The surface this nanobody covers lies on a putative bacterial nucleotidyltransferase. It is built mostly from helices, with neighbouring strands and loops completing a patch where hydrophobic side chains sit among polar and charged ones.

The target sequence is: MNNTGLNNKYIEDINKIFAQYDQVEKVVLYGSRATGTYNERSDVDLVVFGENINRHIIIQIKNELEELNVPYLIDLIDYKTIDNENLVVHINRVGVEFYKKVTSDW

The starting nanobody is: QVQLQESGGGLVQAGGSLRLSCAASGRLSLFFFVGWYRQAPGKEREFVATIDLAGSKIYADSVKGRFTISRDNAKNTVYLQMNSLKPEDTAVYYCAAAYLVLISESPTDASNYDYWGQGTQVTVSS

This is the structural model for those sequences.
């Protein structure tokens, strides 16, 4: 995760939370931290992908992220709930992989 | 939960035309790329055409100038207008959709498409 202004230790802590949820297939970073136009106060804009994600799962993940005491404001949305086509285009053009579910071959 | 359903296939004489439709059960505007692939018996699946949400289109060289892809997000439908059909266009045509194809990935690579229809048969007789 280069040129995002995010500390790798905090990225690891965030991803440990995502890894606890089988419903989360992938997480993509977008916004200023994805384009390199961030400052110290920029949000961490994350979008989650997964067919079985619902509002309850999103709320649970948000609560756990708030408990981490990381120095970031994390904005988390479910991709399926996006109703703004410009946001879909933005995510596609600038998005970088933040987390991908590890699939076991055994 | 998104399902894609193709229609419009059939039997047509060489030089003829067909219009394929692909209906999505969810919001088509969530899919940045939607496209068409085809597979003839005994051959590998091959890319035909794809269109992004901004309206940019990519075609396989073998169909360029003869096929036109379009999308109507309000009707949740993707179309493939096929003109000047040849016997080598005979195949099962599949609709495919991708929520996201990162800039480092190729929108013509089938592995980047998350959702696929069941296929519709196109047969072009000489």
């Amino acid at each position: 995760m280069n040129n995002t202004g995010l500390n790798n230790k905090y990225i690891e802590d965030i991803n440990k939370i995502f890894a606890q949820y089988d419903q989360v297939e992938k997480v993509v970073l977008y916004g200023s931290r994805a384009t390199g136009t961030y400052n110290e106060r920029s949000d961490v804009d994350l979008v989650v992908f997964g067919e079985n994600i619902n509002r309850h799962i999103i709320i649970q993940i948000k609560n756990e992220l708030e408990e981490l005491n990381v120095p970031y404001l994390i904005d988390l949305i479910d991709y399926k709930t996006i109703d703004n086509e410009n946001l879909v285009v933005h995510i596609n053009r600038v998005g970088v992989e933040f987390y991908k579910k590890v699939t076991s071959d055994w | 939960q998104v399902q894609l359903q193709e229609s419009g296939g059939g039997l047509v004489q060489a030089g003829g035309s067909l219009r394929l439709s692909c209906a999505a059960s969810g919001r088509l505007s969530l899919f940045f790329f939607v496209g068409w692939y085809r597979q003839a018996p005994g051959k590998e699946r091959e890319f035909v055409a794809t269109i992004d949400l901004a309206g940019s289109k990519i075609y396989a060289d073998s169909v360029k100038g003869r096929f036109t892809i379009s999308r109507d997000n309000a009707k949740n439908t993707v179309y493939l207008q096929m003109n000047s059909l040849k016997p080598e266009d005979t195949a099962v045509y599949y609709c495919a959709a991708a929520y996201l194809v990162l800039i480092s990935e190729s929108p013509t690579d089938a592995s980047n498409y998350d959702y696929w229809g069941q296929g519709t048969q196109v047969t072009v007789s000489s």

Numbering runs sequentially along each chain, without an antibody scheme. Target residues are always identified as such, and all others belong to the binder. Every structure and every binding outcome here is computed, not measured in an experiment.

At the start, CDR1 lies along the target from Y79 to N92, CDR2 meets the helix carrying target E85, V88 and V89, and CDR3 reaches across to the strands at target V28 and F49. Each design makes one or more swaps in the template, meaning the best design so far, and is ranked against it by computational prediction.

The first design combines R27H, L100Y and Y115N. In CDR1, R27 hydrogen-bonds to the backbone of target I82 and touches target D83. In CDR3, L100 nestles among target V28, F49, I91 and N92, while Y115 hydrogen-bonds to target E51. The design ranks lower and is set aside. It cannot be placed reliably on the target, so contacts cannot tell us which swap is responsible.

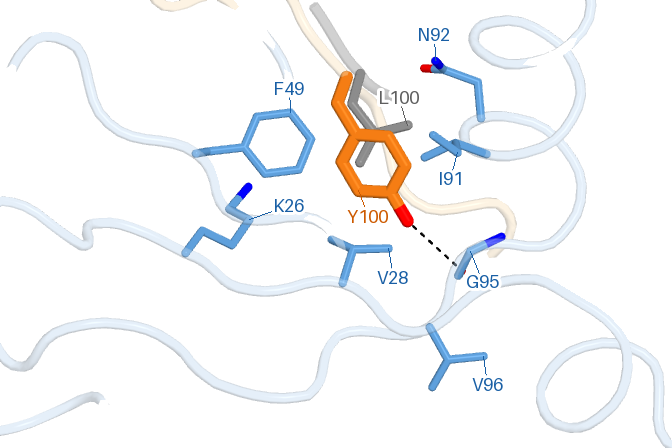
L100Y near target V28, F49, I91 and N92, with the old side chain in gray, the new one in orange and target residues in blue. Throughout, dashed lines are the polar contacts of just the one model drawn; some don't hold up in repeat predictions, and the text doesn't count them.

Next comes A54E in CDR2, where the small alanine only grazes target R93. Predicted affinity rises, and this design becomes the template. Glutamate lies against target V89 and forms a salt bridge with target R93, while L102 picks up a contact with target E97. The gain could come from the added packing, the paired charges or both.

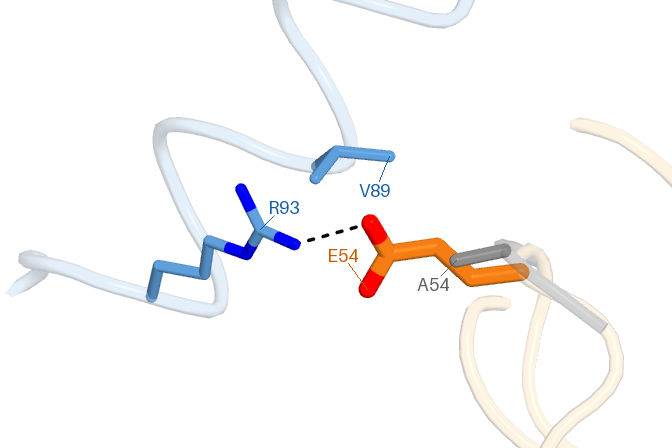
A54E beside target V89 and R93.

E54P exchanges that glutamate, with its hold on target V89 and R93, for an uncharged ring. The swap is predicted to be harmless but brings no gain, so E54 stays. Proline keeps the contact with target V89, while the salt bridge and the contact between L102 and target E97 disappear. Charge is apparently dispensable here, perhaps because proline's packing and rigidity make up for it.

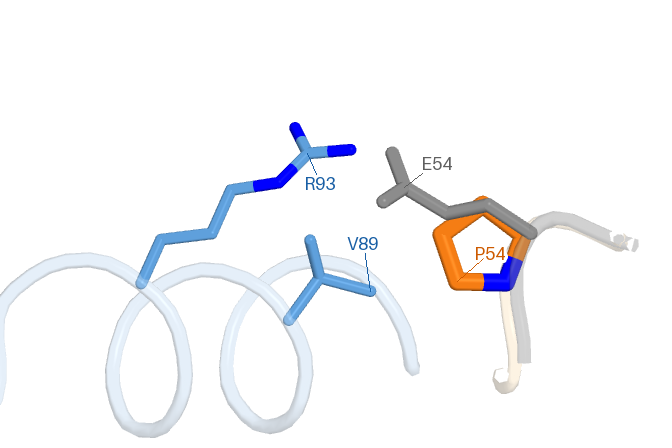
E54P beside target V89 and R93.

Another design brings together E54D, Y99F and L100Y. E54 spans target V89 and R93, Y99 in CDR3 rests on target F49 and Y79, and L100 sits among target V28, F49, I91 and N92. The combination ranks far lower and yields no trustworthy model of the complex. Both designs containing L100Y have lost ground, which casts suspicion on the bulky tyrosine, though neither isolates it.

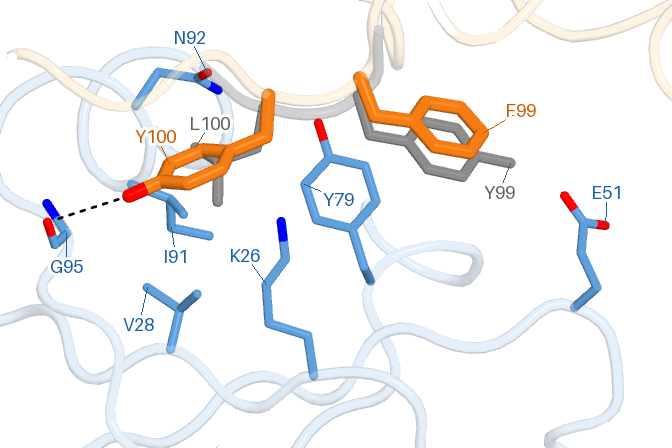
L100Y and Y99F with target residues including V28, E51, Y79, I91 and N92.

F32Y and F33Q in CDR1 arrive with I103K in CDR3. F32 leans on target V89 and N92, F33 has no lasting contact with the target, and I103 brushes target N92 and R93. This design ranks higher, and all three swaps join the template.

Y32 keeps the same partners, Q33 stays clear of the target, and K103 only skims target R93. Elsewhere, framework residue N73 gains a hydrogen bond to target E85, while L102 stops packing against target E97 and Y115 against target E51. No single swap can take the credit.

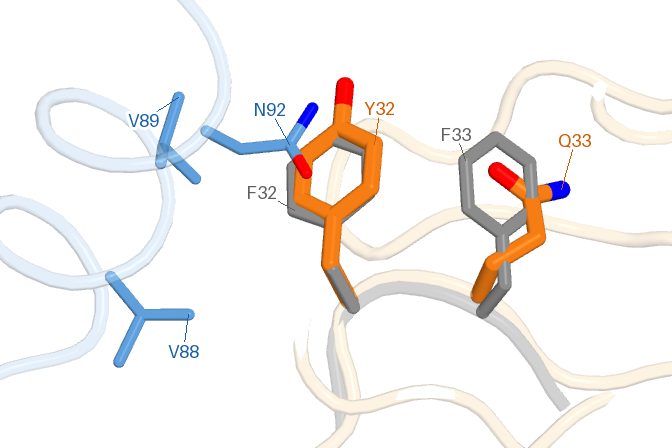
F32Y and F33Q with target V88, V89 and N92.

Y32L puts a branched hydrophobic side chain in place of the ring lying on target V89 and N92. Predicted affinity falls sharply, and the nanobody's position becomes uncertain. Since phenylalanine and tyrosine both serve here, the helix probably suits a broad, flat ring that leucine cannot imitate.

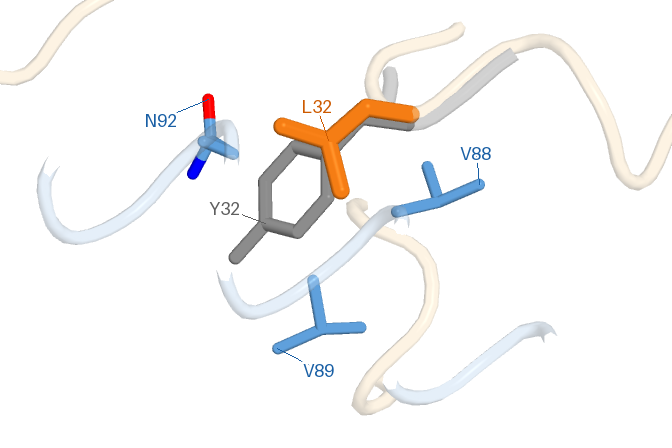
Y32L against target V88, V89 and N92.

Also in CDR1, L30F enlarges a leucine that tucks against target Y79 and I82 and hydrogen-bonds to the former through its backbone. The swap is predicted to be very harmful. No dependable binding arrangement emerges, so the reason is conjecture: a rigid ring may not fit without pushing the backbone away from its partner.

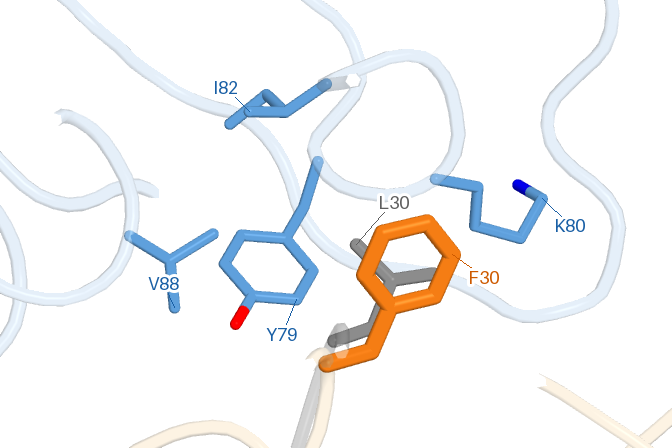
L30F among target Y79, K80, I82 and V88.

In CDR2, L53V shortens the leucine covering target V88 and V89. The design ranks far below the template. Valine leaves both partners and touches target E85 instead. Although L102 regains target E97, S29 and N73 lose target E85 and L30 loses target I82. Leucine's reach seems to help seat the neighbouring CDR1 as well as its own loop.

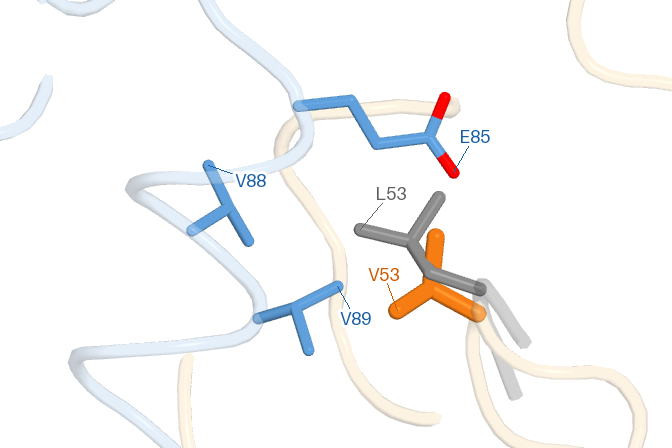
L53V beside target E85, V88 and V89.

L53K replaces the same leucine, on target V88 and V89, with a longer, positively charged side chain. Predicted affinity falls steeply. Lysine forms a salt bridge with target E85 but abandons the two valines. CDR1 loses contacts with target Y79, I82 and E85, and although CDR3 gains some packing, binder E105 comes close to the like-charged target E97. A new salt bridge appears to be poor compensation for the lost hydrophobic fit.

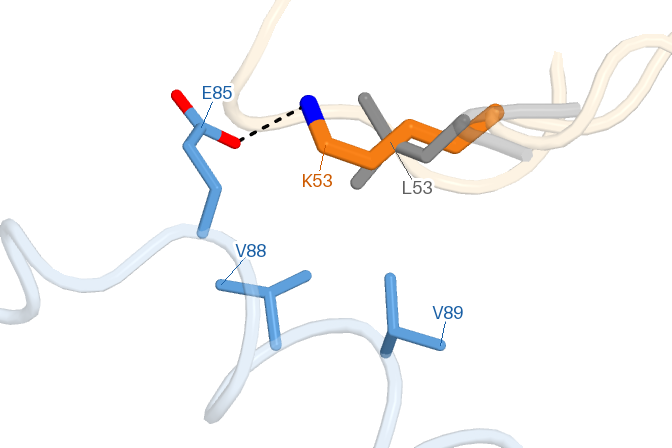
L53K beside target E85, V88 and V89.

The next design carries E54D, V101L and A110P. E54 contacts target V89 and R93; in CDR3, V101 hydrogen-bonds through its backbone to target N92, and A110 has no regular partner on the target. It ranks lower. Aspartate retains the salt bridge but loses target V89, L101 keeps the backbone bond, and P110 remains off the interface. The lost packing is a plausible cause, though proline could also be altering the loop.

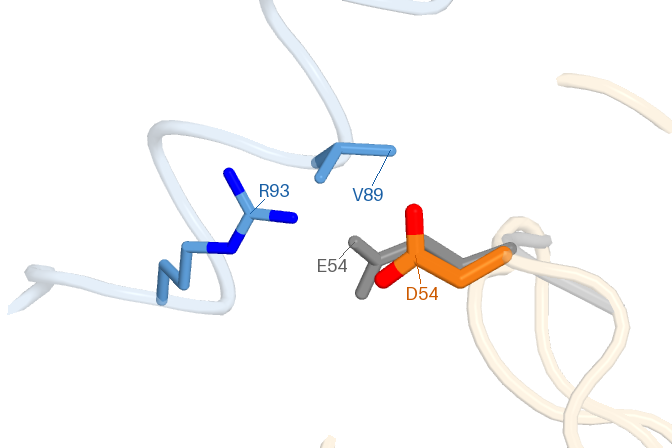
E54D beside target V89 and R93.

Y115H places a smaller ring where tyrosine hydrogen-bonds to target E51. The ranking is essentially unchanged, and the template keeps Y115. Histidine makes no sustained contact with the target, suggesting that this bond contributes little, as is common when water can satisfy the same polar groups.

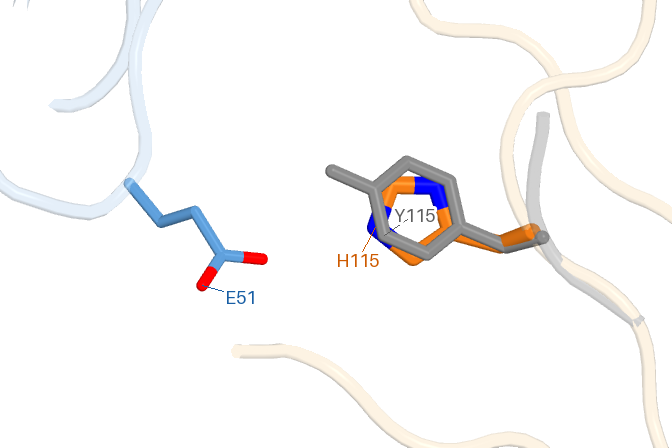
Y115H near target E51.

L100F introduces an aromatic ring at the leucine that now sits against target F49, I91 and N92. This is predicted to be strongly harmful. Phenylalanine keeps those partners and adds target V28 and G95. L53, Y99 and Y115 also gain contacts, while L102 loses target G95. The contacts alone do not explain so large a drop, but the ring may be crowding a space better sized for leucine.

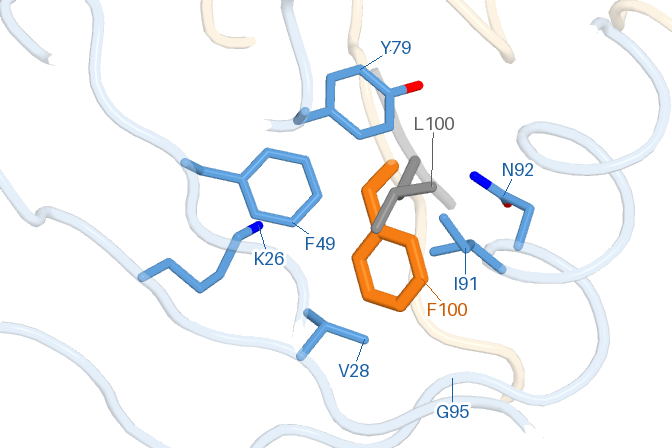
L100F with target residues including V28, F49, I91, N92 and G95.

V101L now appears alone, at the residue whose backbone bonds to target N92. Predicted affinity holds about level, so V101 stays. The bond survives and L53 adds a contact with target E85. The tolerance makes sense for an interaction made through the backbone, and it points to E54D or A110P as the likelier trouble in the earlier combination.

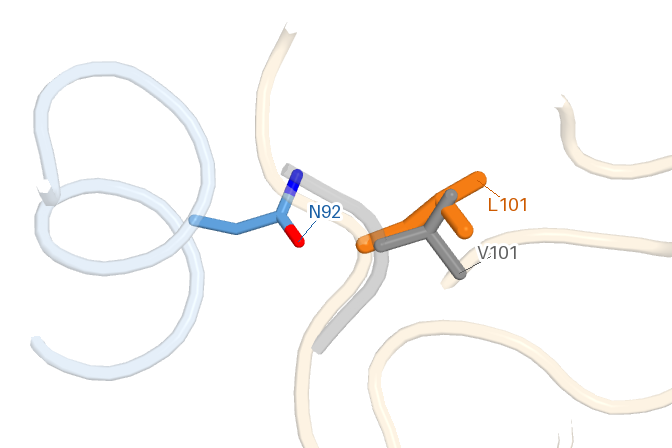
V101L next to target N92.

Another design groups V101L with E54L and K103P. In the template, V101 bonds to target N92, E54 engages target V89 and R93, and K103 lightly touches that same arginine. The result ranks lower. L54 holds on to target V89 but cannot form the salt bridge, L101 keeps its bond, and P103 settles against target R93, with extra packing from L100 and Y115. Leucine may lack whatever let proline compensate at position 54, or P103 may strain CDR3.

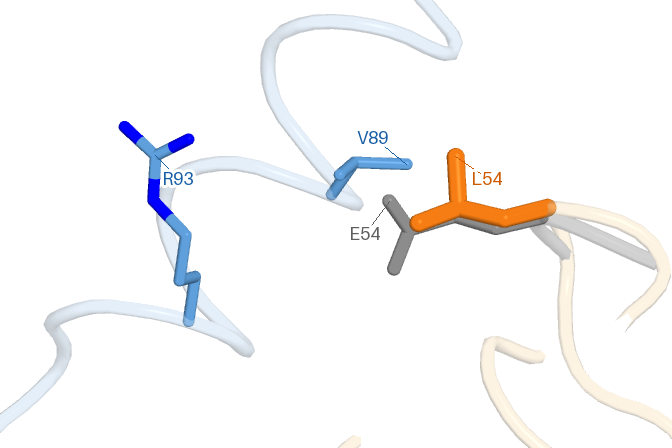
E54L beside target V89 and R93.

V34M, L53T and K103P change all three loops at once. V34 in CDR1 has no consistent target contact, L53 covers target V88 and V89, and K103 is just within reach of target R93. Together the swaps are predicted to be very harmful, and the modelled complex is too uncertain to read. Threonine is a natural suspect, being shaped like the valine that fared poorly at 53, but the other swaps may contribute.

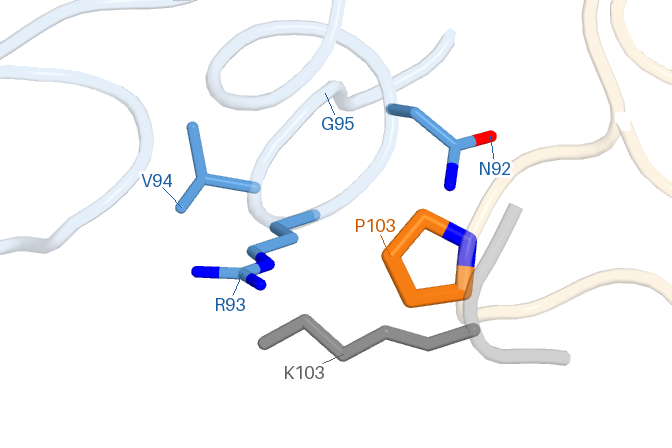
K103P alongside target N92, R93, V94 and G95.

S104G removes the side chain of a CDR3 serine that has no stable contact with the target. The swap is predicted to be helpful and enters the template. Glycine makes no stable contact either, so the interface offers no direct explanation. Its greater backbone freedom may let the loop turn more comfortably.

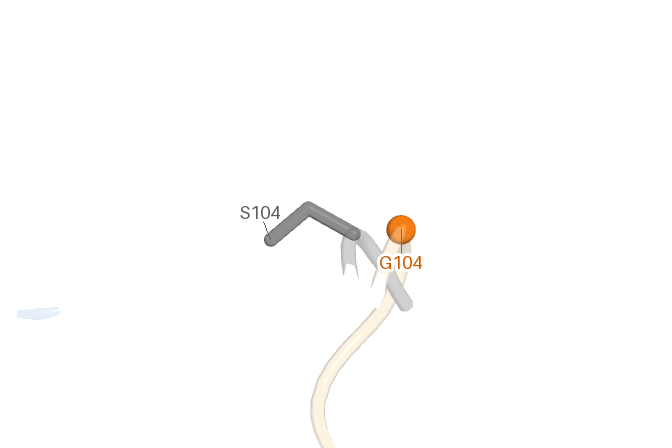
S104G, with no target residue close enough to be drawn.

Y32N, L53M and E54D all face the same helix. Y32 rests on target V89 and N92, L53 on target V88 and V89, and E54 on target V89 and R93. Predicted affinity falls a long way. N32 and M53 touch only target N92, and D54 loses its hold altogether. Contacts with target I82 and E85 also go, while new ones appear at target V28, E51 and E97. None of the three new side chains covers target V89, a likely part of the cost.

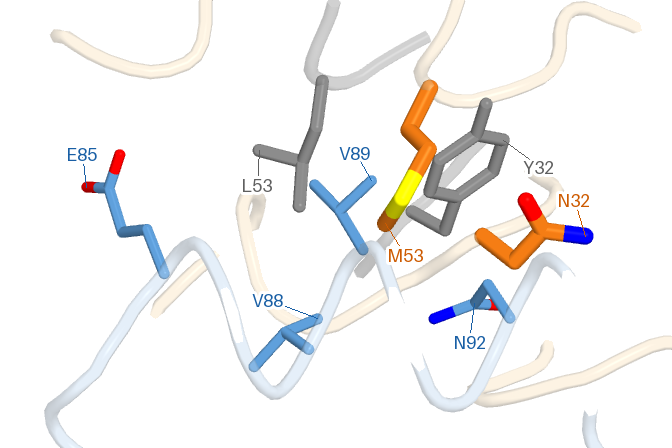
L53M and Y32N with target E85, V88, V89 and N92.

L100F returns on the template containing G104, where the leucine contacts target F49, Y79, I91 and N92. The design ranks far lower. The ring keeps target F49 and N92 but trades target Y79 and I91 for target K26 and V28, and L53 adds target E85. With the same outcome on two templates, a mismatch in size or shape looks likely.

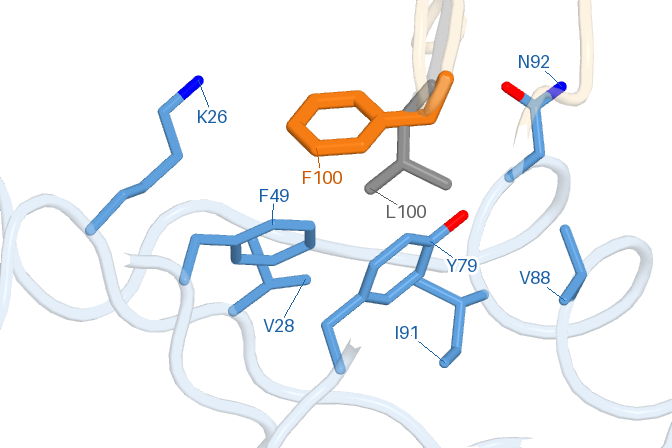
L100F with target residues including K26, V28, F49, Y79 and I91.

The best design overall is the template carrying F32Y, F33Q, A54E, I103K and S104G. It ranks far higher than the start, and its interface is predicted with confidence.

Its sequence is: QVQLQESGGGLVQAGGSLRLSCAASGRLSLFYQVGWYRQAPGKEREFVATIDLEGSKIYADSVKGRFTISRDNAKNTVYLQMNSLKPEDTAVYYCAAAYLVLKGESPTDASNYDYWGQGTQVTVSS

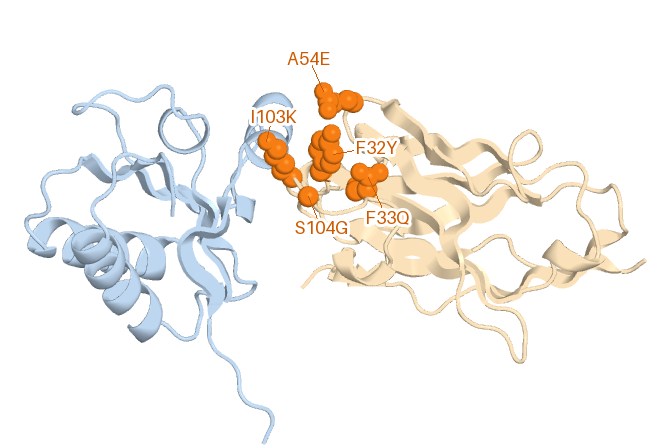
The whole final complex, with the target in pale blue, the binder in pale orange and the side chains that differ from the start as orange spheres.

The predictions favor a binder built around closely fitted hydrophobic side chains: leucine at 30 against target Y79, K80 and I82, leucine at 53 over target V88 and V89, and leucine at 100 among target F49, Y79, I91 and N92. An aromatic ring at 32 covers target V89 and N92. At 54, glutamate reaches both target V89 and R93, although proline does about as well without the charge. Away from the contacts, glycine is preferred to serine at 104.

Around that core, R27 hydrogen-bonds to the target backbone, and the backbones of L30, Y99 and V101 bond to target Y79 or N92, though no design tests those bonds in isolation. There is room for leucine at 101 and histidine at 115. The changes to avoid, according to these predictions, are bulky rings at 30 or 100, a shorter or positively charged side chain at 53, and loss of the ring at 32. Aspartate at 54 also deserves caution, though it appears only alongside other swaps. On this surface, preserving the modelled fit of the leucines matters more than adding contacts.